Designing a nanobody against an actinomycete monooxygenase

The target is an antibiotic biosynthesis monooxygenase from Actinomycetes. Its site combines a helical surface with a strand and the loop leading into it.

Target sequence: MSVVVVATLTPQPGKLQQILDAFALVAPKVHDEPGCELYAAHRSANHVVIIERWSEAADLAAHAAGTPMTQLNALLRGLQSEPTDVTVLENVPFGDPLKGTIQ

Starting nanobody: EVQLVESGGGLVQAGESLRLSCAASGSISNFFAVGWYRQPPGKQREGVAAIFIDDFPEYAESVKGRFAISKANAKNTVYLQMNSLRPEDTAVYYCKVIRQSQNYWGQGTQVTVSS

Predicted starting complex, target first:
């Protein structure tokens, strides 16, 4: 069963670009991890949001303990004003199978 | 279904300590994350402390060095030790647990710090 994750990072003042730079370095490595179906960075004025899809819960667990995430955590030290907010989700596709599923 | 019950809140003076507890009514083995959030009066809820699956604790900058999160897996309980409390720590504190792709929240406990 695939798992969707929404991770929200709240930068300290002036640190949003440094968080984005960390993801630019690490995201290609995450894309190569087993079971990674989506790992996509988004931004607003005040947040960086990563939307993820993993083929199963075990793949997400391996990612969380994996080398790319360890590198990311090191790059993010001192850049966030609060802990990363994580919510896990199961997609409930309605309507069109492509438009009702995260791409 | 996991139910979470926070306890340990109350009224204290600035500089004092409190320890919050979050007791789960069911098993929380194999949690993905556990954490504490707070909602100050008239403000949005904010993250305070969390432990993710790697067992490394993370803290909001405003509480680093004063607050400590811990868990006792055998007791299905998460703790937040709050030292050197300040009036700006006044908030309703909520426990959050993520287990098996589900998110669980407690009902909250009030902490009030007077100057």
């Amino acid at each position: 069963m695939s798992v969707v994750v929404v991770a929200t990072l709240t930068p300290q003042p002036g640190k949003l670009q440094q968080i984005l730079d960390a993801f630019a370095l690490v995201a290609p490595k995450v894309h190569d991890e087993p079971g990674c179906e989506l790992y996509a960075a988004h931004r607003s004025a005040n947040h960086v949001v990563i939307i993820e899809r993993w083929s199963e819960a075990a793949d997400l667990a391996a990612h969380a303990a994996g080398t790319p995430m360890t590198q990311l955590n090191a790059l993010l030290r001192g850049l966030q004003s609060e802990p990363t907010d994580v919510t896990v989700l199961e997609n409930v596709p309605f309507g069109d199978p492509l438009k009702g599923t995260i791409q | 279904e996991v139910q979470l019950v926070e306890s340990g809140g109350g009224l204290v003076q600035a500089g004092e300590s409190l320890r919050l507890s979050c007791a789960a009514s069911g098993s929380i083995s194999n949690f993905f994350a556990v954490g504490w959030y707070r909602q100050p009066p008239g403000k949005q809820r904010e993250g305070v402390a969390a432990i993710f699956i790697d067992d490394f604790p993370e803290y909001a900058e405003s509480v680093k060095g004063r607050f400590a999160i811990s868990k006792a897996n055998a007791k299905n309980t998460v703790y937040l030790q709050m030292n050197s409390l300040r009036p700006e720590d006044t908030a309703v504190y909520y426990c959050k647990v993520i287990r098996q792709s589900q998110n669980y929240w407690g009902q909250g406990t009030q902490v009030t710090v007077s100057s």

Numbering is sequential along each chain. All structures and binding outcomes here are predictions, with no experiment behind them. Each variant is built on, and compared with, the best design so far, called the parent.

Binder A33, in CDR1, has no stable contact with the target. How does A33->R compare with the parent in predicted affinity?

It outperforms the parent and takes its place. The arginine hydrogen-bonds to the backbone of target T84 and rests on V86, so its reach probably helps. Binder F52, F56 and K96 also gain contacts with target M69, N73 and T87, respectively.

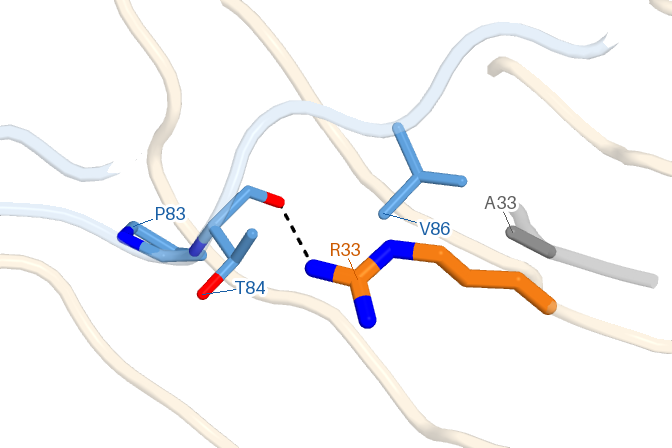
A33->R, with the old side chain gray, the new one orange, and target P83, T84 and V86 blue. Only one of the repeated predictions is pictured each time, with dashes for its possible hydrogen bonds; a bond that most other predictions lack is treated as absent in the text.

In CDR3, binder Q100 grazes target A57 and V88, and binder Q102 grazes V88. True or false: Q100->G with Q102->T is predicted to favor binding?

False; predicted binding is about the same, and the parent stays. Both positions remain peripheral, and new packing by binder I53 and N103 brings no evident benefit.

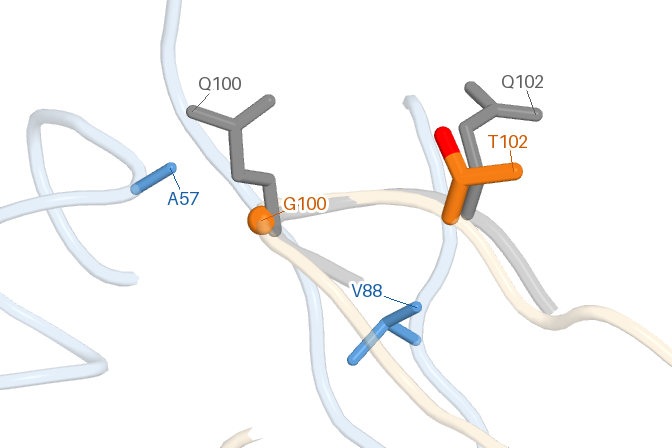
Q100->G and Q102->T beside target A57 and V88.

Binder Y59, in CDR2, brushes target E82 and P83. Is Y59->F predicted to be affinity-enhancing, affinity-reducing or neutral?

Neutral, so it is not kept. Phenylalanine makes the same faint contacts, suggesting that the hydroxyl contributes little.

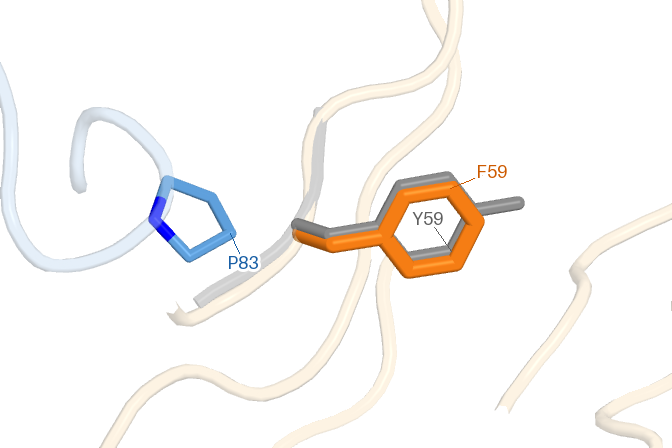
Y59->F beside target P83.

Binder R33 bonds to the backbone of target T84 and lies against V86. How does predicted affinity change with R33->W?

It holds steady, and arginine stays. Tryptophan keeps the V86 packing but not the bond, while binder E58 gains hydrogen bonds to target T84 and two framework contacts disappear. The broad ring and new bonds may offset the losses.

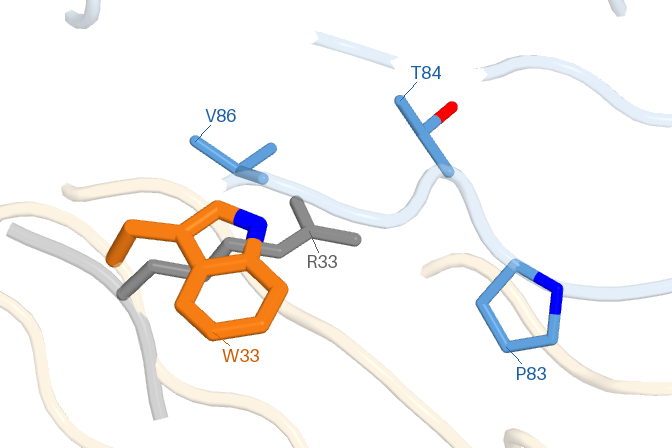
R33->W beside target P83, T84 and V86.

Is there any predicted binding penalty from R33->K, at the same contact with target T84 and V86?

Yes, a penalty. Lysine keeps the charge and the backbone bond but loses V86, while binder F52 and F56 leave target M69 and N73. Arginine's flat end apparently offers packing that lysine cannot.

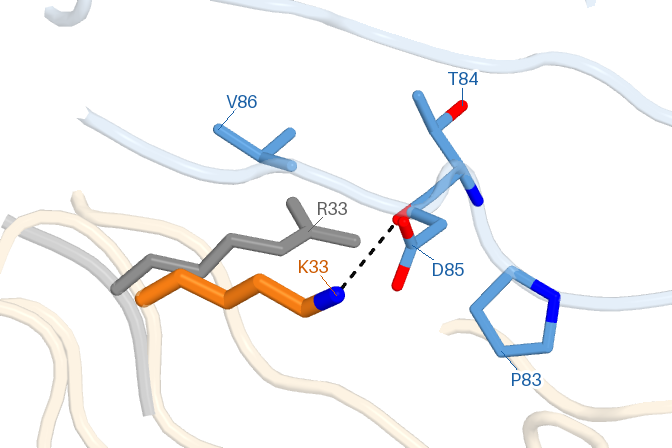
R33->K beside target P83, T84, D85 and V86.

R33->D puts an acid where arginine meets target T84 and V86. How does its predicted affinity compare with the parent's?

It falls short. Aspartate only skims V86, and the contacts that binder F52, F56 and K96 gained with arginine vanish. It is probably too short, and its charge may sit poorly near target D85.

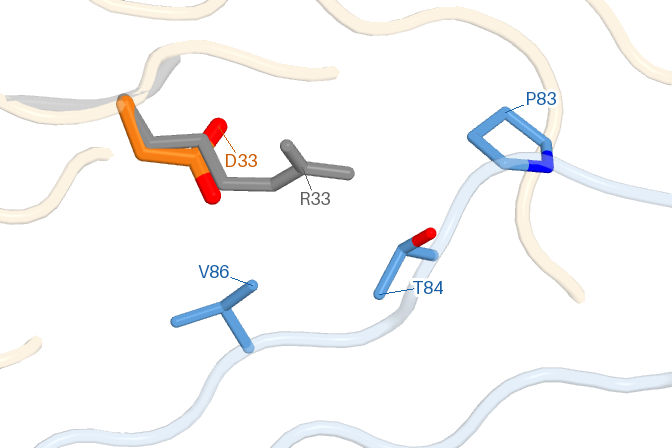
R33->D beside target P83, T84 and V86.

True or false: R33->L, placing a nonpolar side chain at that T84 and V86 contact, is expected to favor binding?

False; it is expected to disfavor binding. Leucine rests on target V86 but loses the backbone bond and the same supporting contacts. Modest nonpolar packing seems insufficient, and arginine stays.

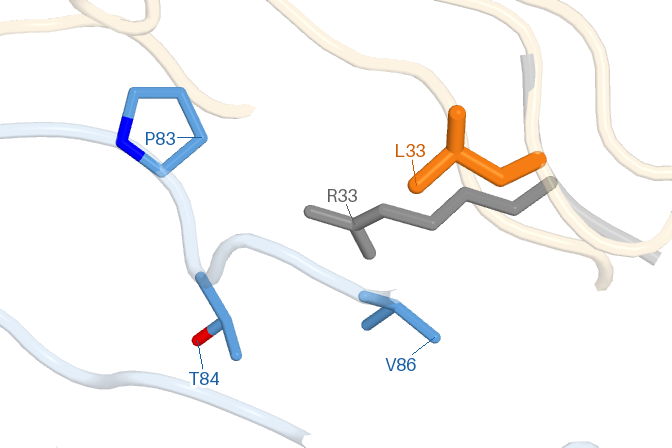
R33->L beside target P83, T84 and V86.

Binder D54, in CDR2, makes no lasting target contact. Should D54->N be classed as enhancing, reducing or neutral for predicted affinity?

Enhancing, and it joins the parent. Asparagine lightly touches target A64, T70 and N73, while binder E58 gains hydrogen bonds to target T84. Removing a charge from an acidic loop may help, though such faint direct contacts explain little.

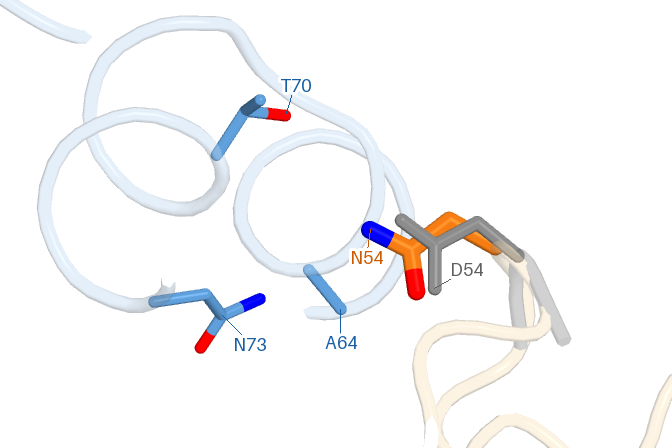
D54->N beside target A64, T70 and N73.

Binder Y59 brushes target E82 and P83, while binder K96, in CDR3, hydrogen-bonds to target T87 and the V86 backbone. What happens to predicted affinity with Y59->F and K96->L?

It falls sharply, and neither is kept. F59 retains its light contacts, but L96 loses both bonds and merely grazes V86. Since Y59->F alone is neutral in an earlier parent, losing lysine's amino group is the likely cause.

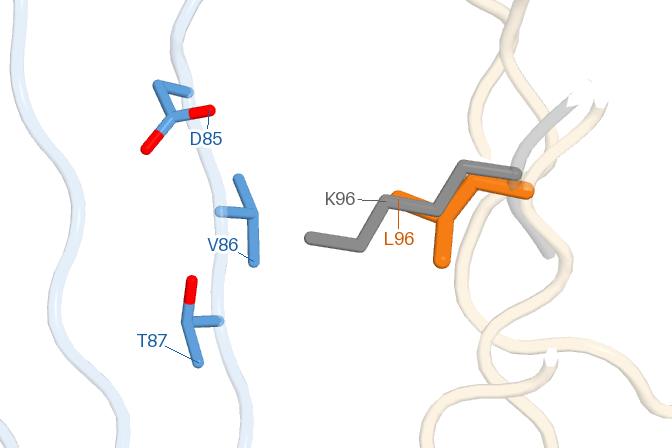
K96->L beside target D85, V86 and T87.

Binder F56, in CDR2, rests on target N73, and binder I98, in CDR3, on target V86 and V88. Any predicted binding penalty from F56->Y with I98->P?

None; it is a bonus, and both enter the parent. Y56 keeps N73, while P98 keeps only V88. Binder F32, R33 and F52 gain packing on target A61, T84 and A64, respectively, although binder E58 loses one bond and binder S101 leaves target V3. Proline may stiffen the loop favorably, but neither replacement can be credited alone.

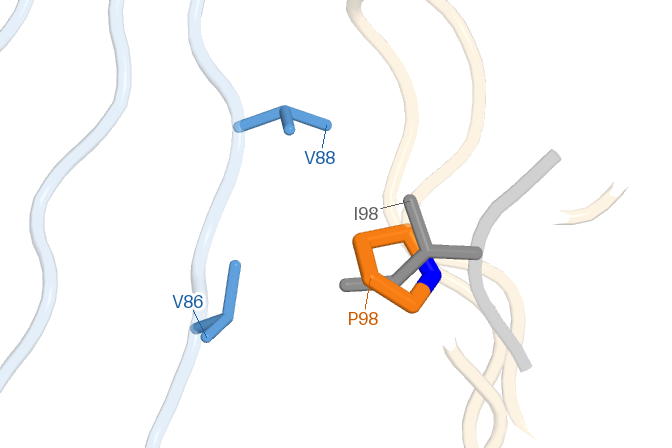
I98->P beside target V86 and V88.

Binder F32, in CDR1, spans target L60, A61, A64, V86 and V88. How does F32->L measure up to the parent in predicted affinity?

It falls short. Leucine holds only target L60, and binder Y37 and F52 lose packing, despite gains by binder Y56 and P98. The aromatic ring seems better sized to bridge helix and strand.

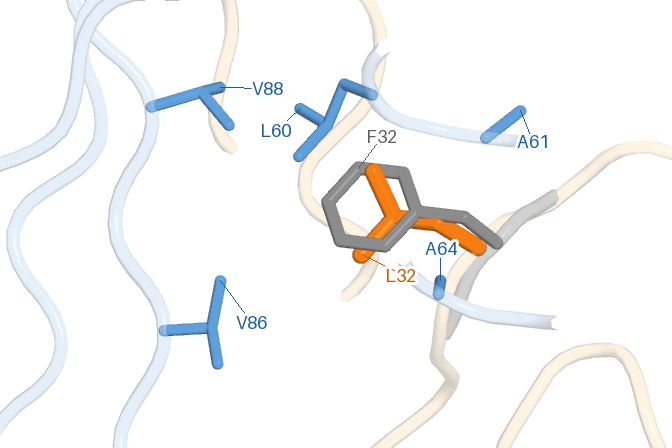
F32->L beside target L60, A61, A64, V86 and V88.

Binder Q100 now rests against target A57. True or false: Q100->G favors binding in the prediction?

False; predicted binding is essentially unaffected, and glutamine stays. Glycine only skims target V3, A57 and V88, so the A57 packing appears dispensable.

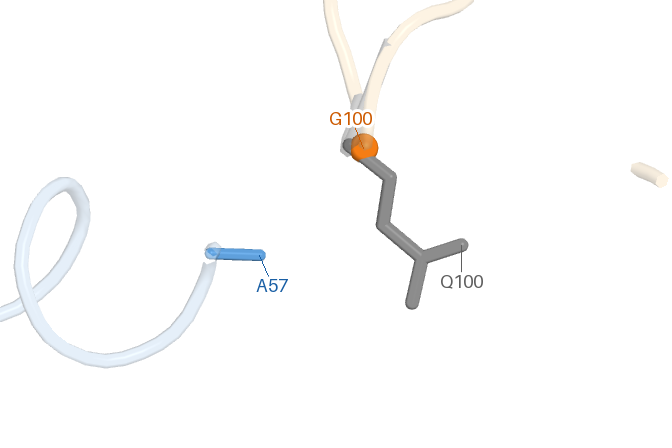
Q100->G beside target A57.

Binder F32 bridges the target's helix and strand, and binder Y56 lies on target N73. Is F32->L with Y56->N predicted to enhance affinity, reduce it or leave it alone?

It greatly reduces predicted affinity. L32 reaches only target L60 and A61, and although N56 still meets N73, binder F52 loses target A64 and M69. The drop exceeds that of F32->L alone, suggesting that the ring at 56 supports neighboring packing.

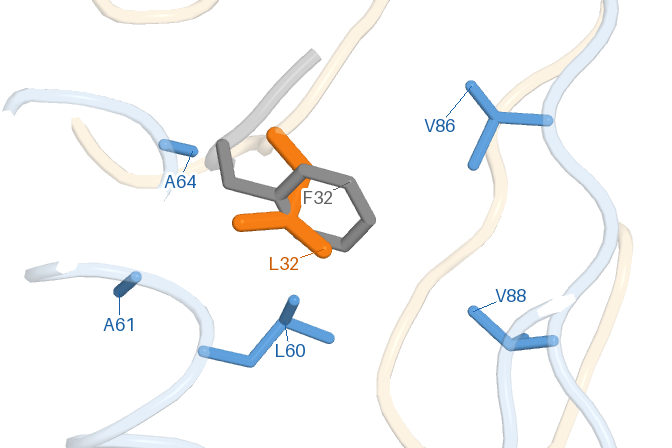
F32->L, from the variant with Y56->N, beside target L60, A61, A64, V86 and V88.

Binder F52, in CDR2, covers target A64, M69 and N73, while binder P98 sits on target V88. How does predicted affinity respond to F52->S with P98->S?

It falls. S52 has no stable contact, whereas S98 keeps V88, and a new bond from binder N54 to the target A64 backbone does not compensate. The lost ring is a plausible cause, but the two effects are not separated.

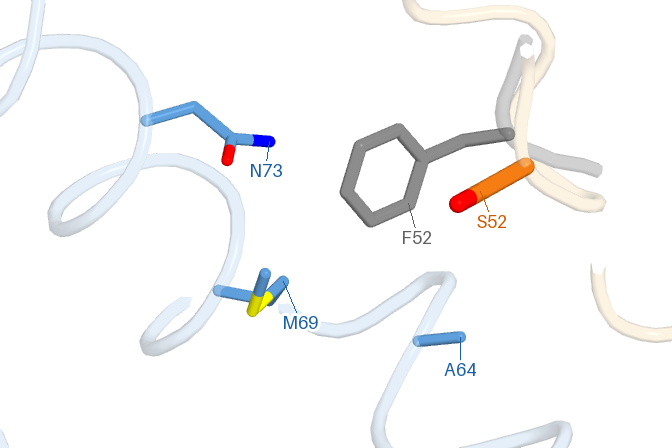
F52->S beside target A64, M69 and N73.

Binder F32 covers the target's nonpolar patch around L60 and V86, while binder D55, in CDR2, has no regular partner. Do F32->L and D55->G carry a predicted binding penalty?

Yes, they do. G55 still has no partner, and L32 holds target L60, A61 and A64 but misses V86 and V88. As with F32->L alone, losing the strand probably matters.

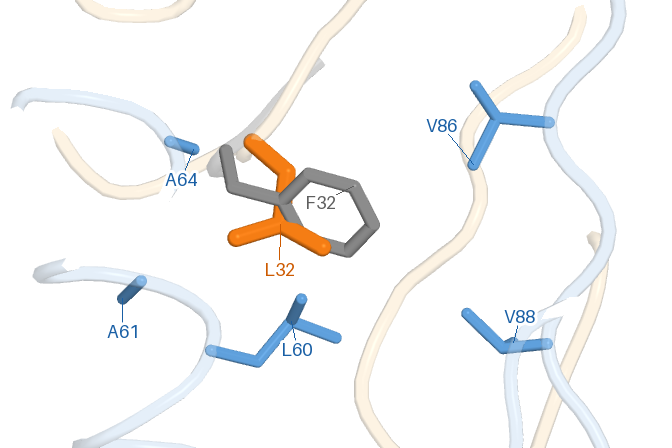
F32->L, from the variant with D55->G, beside target L60, A61, A64, V86 and V88.

Binder S101, in CDR3, lies against target E90. Where does S101->I stand relative to the parent in predicted affinity?

It falls short, although isoleucine keeps E90 and adds target L89. The contacts do not explain this; nonpolar bulk beside an acid may be unwelcome.

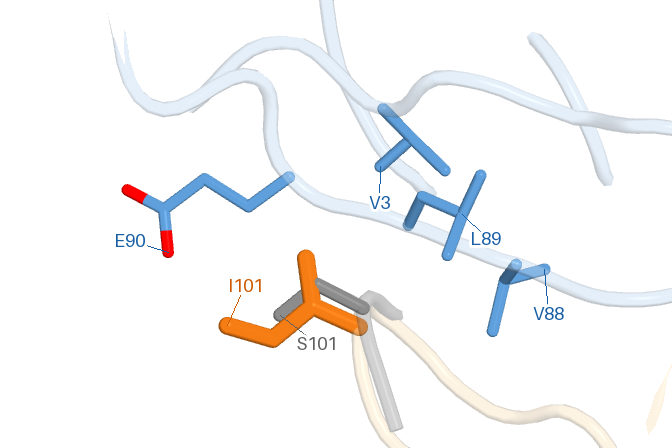
S101->I beside target V3, V88, L89 and E90.

Binder R33 engages target T84 and V86, and binder S101 touches target E90. True or false: R33->E with S101->L is predicted to favor binding?

False; it strongly disfavors predicted binding, and the parent stays. The nanobody cannot be placed reliably, so no new contacts can be read. Both replacements may contribute, given the results for R33->D and S101->I.

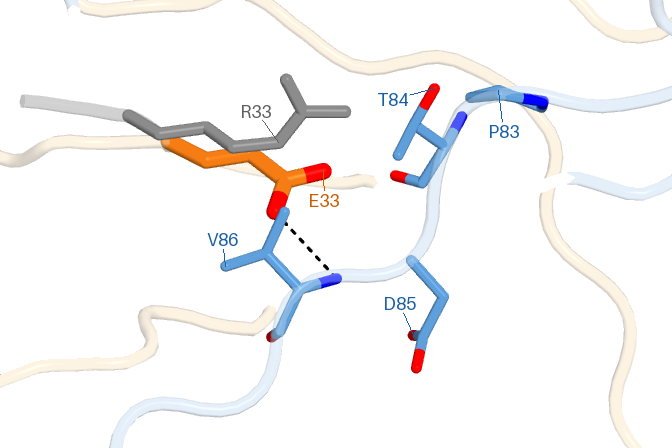
R33->E beside target P83, T84, D85 and V86.

The best design carries A33->R, D54->N, F56->Y and I98->P. It is predicted to bind far better than the start, through a confidently modelled interface.

Final sequence: EVQLVESGGGLVQAGESLRLSCAASGSISNFFRVGWYRQPPGKQREGVAAIFINDYPEYAESVKGRFAISKANAKNTVYLQMNSLRPEDTAVYYCKVPRQSQNYWGQGTQVTVSS

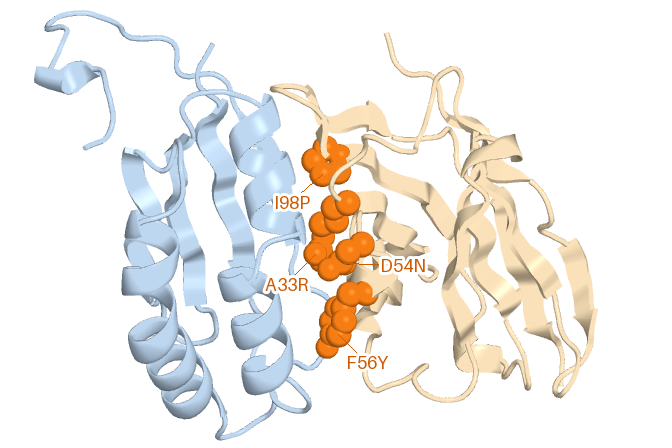
The final complex, with the target pale blue, the binder pale orange and the replaced side chains as orange spheres.

The predictions favor a binder that hydrogen-bonds along the target's T84 to V88 stretch while covering the adjacent helical surface with aromatic rings. Binder R33 and K96 supply long hydrogen-bond donors, with K96 also forming a salt bridge to target D85, and binder Y37, E58 and N103 add further bonds. At 33, a large side chain with a flat end appears best, since tryptophan matches arginine. Phenylalanine is favored at binder 32 and asparagine over aspartate at 54, while the case for rings at 52 and 56 and proline at 98 rests on paired replacements.

Binder positions 59, 100 and 102 tolerate the changes tried. The predictions discourage alanine, lysine, leucine or an acid at 33, leucine at 32 or 96, and a bulky nonpolar side chain at 101.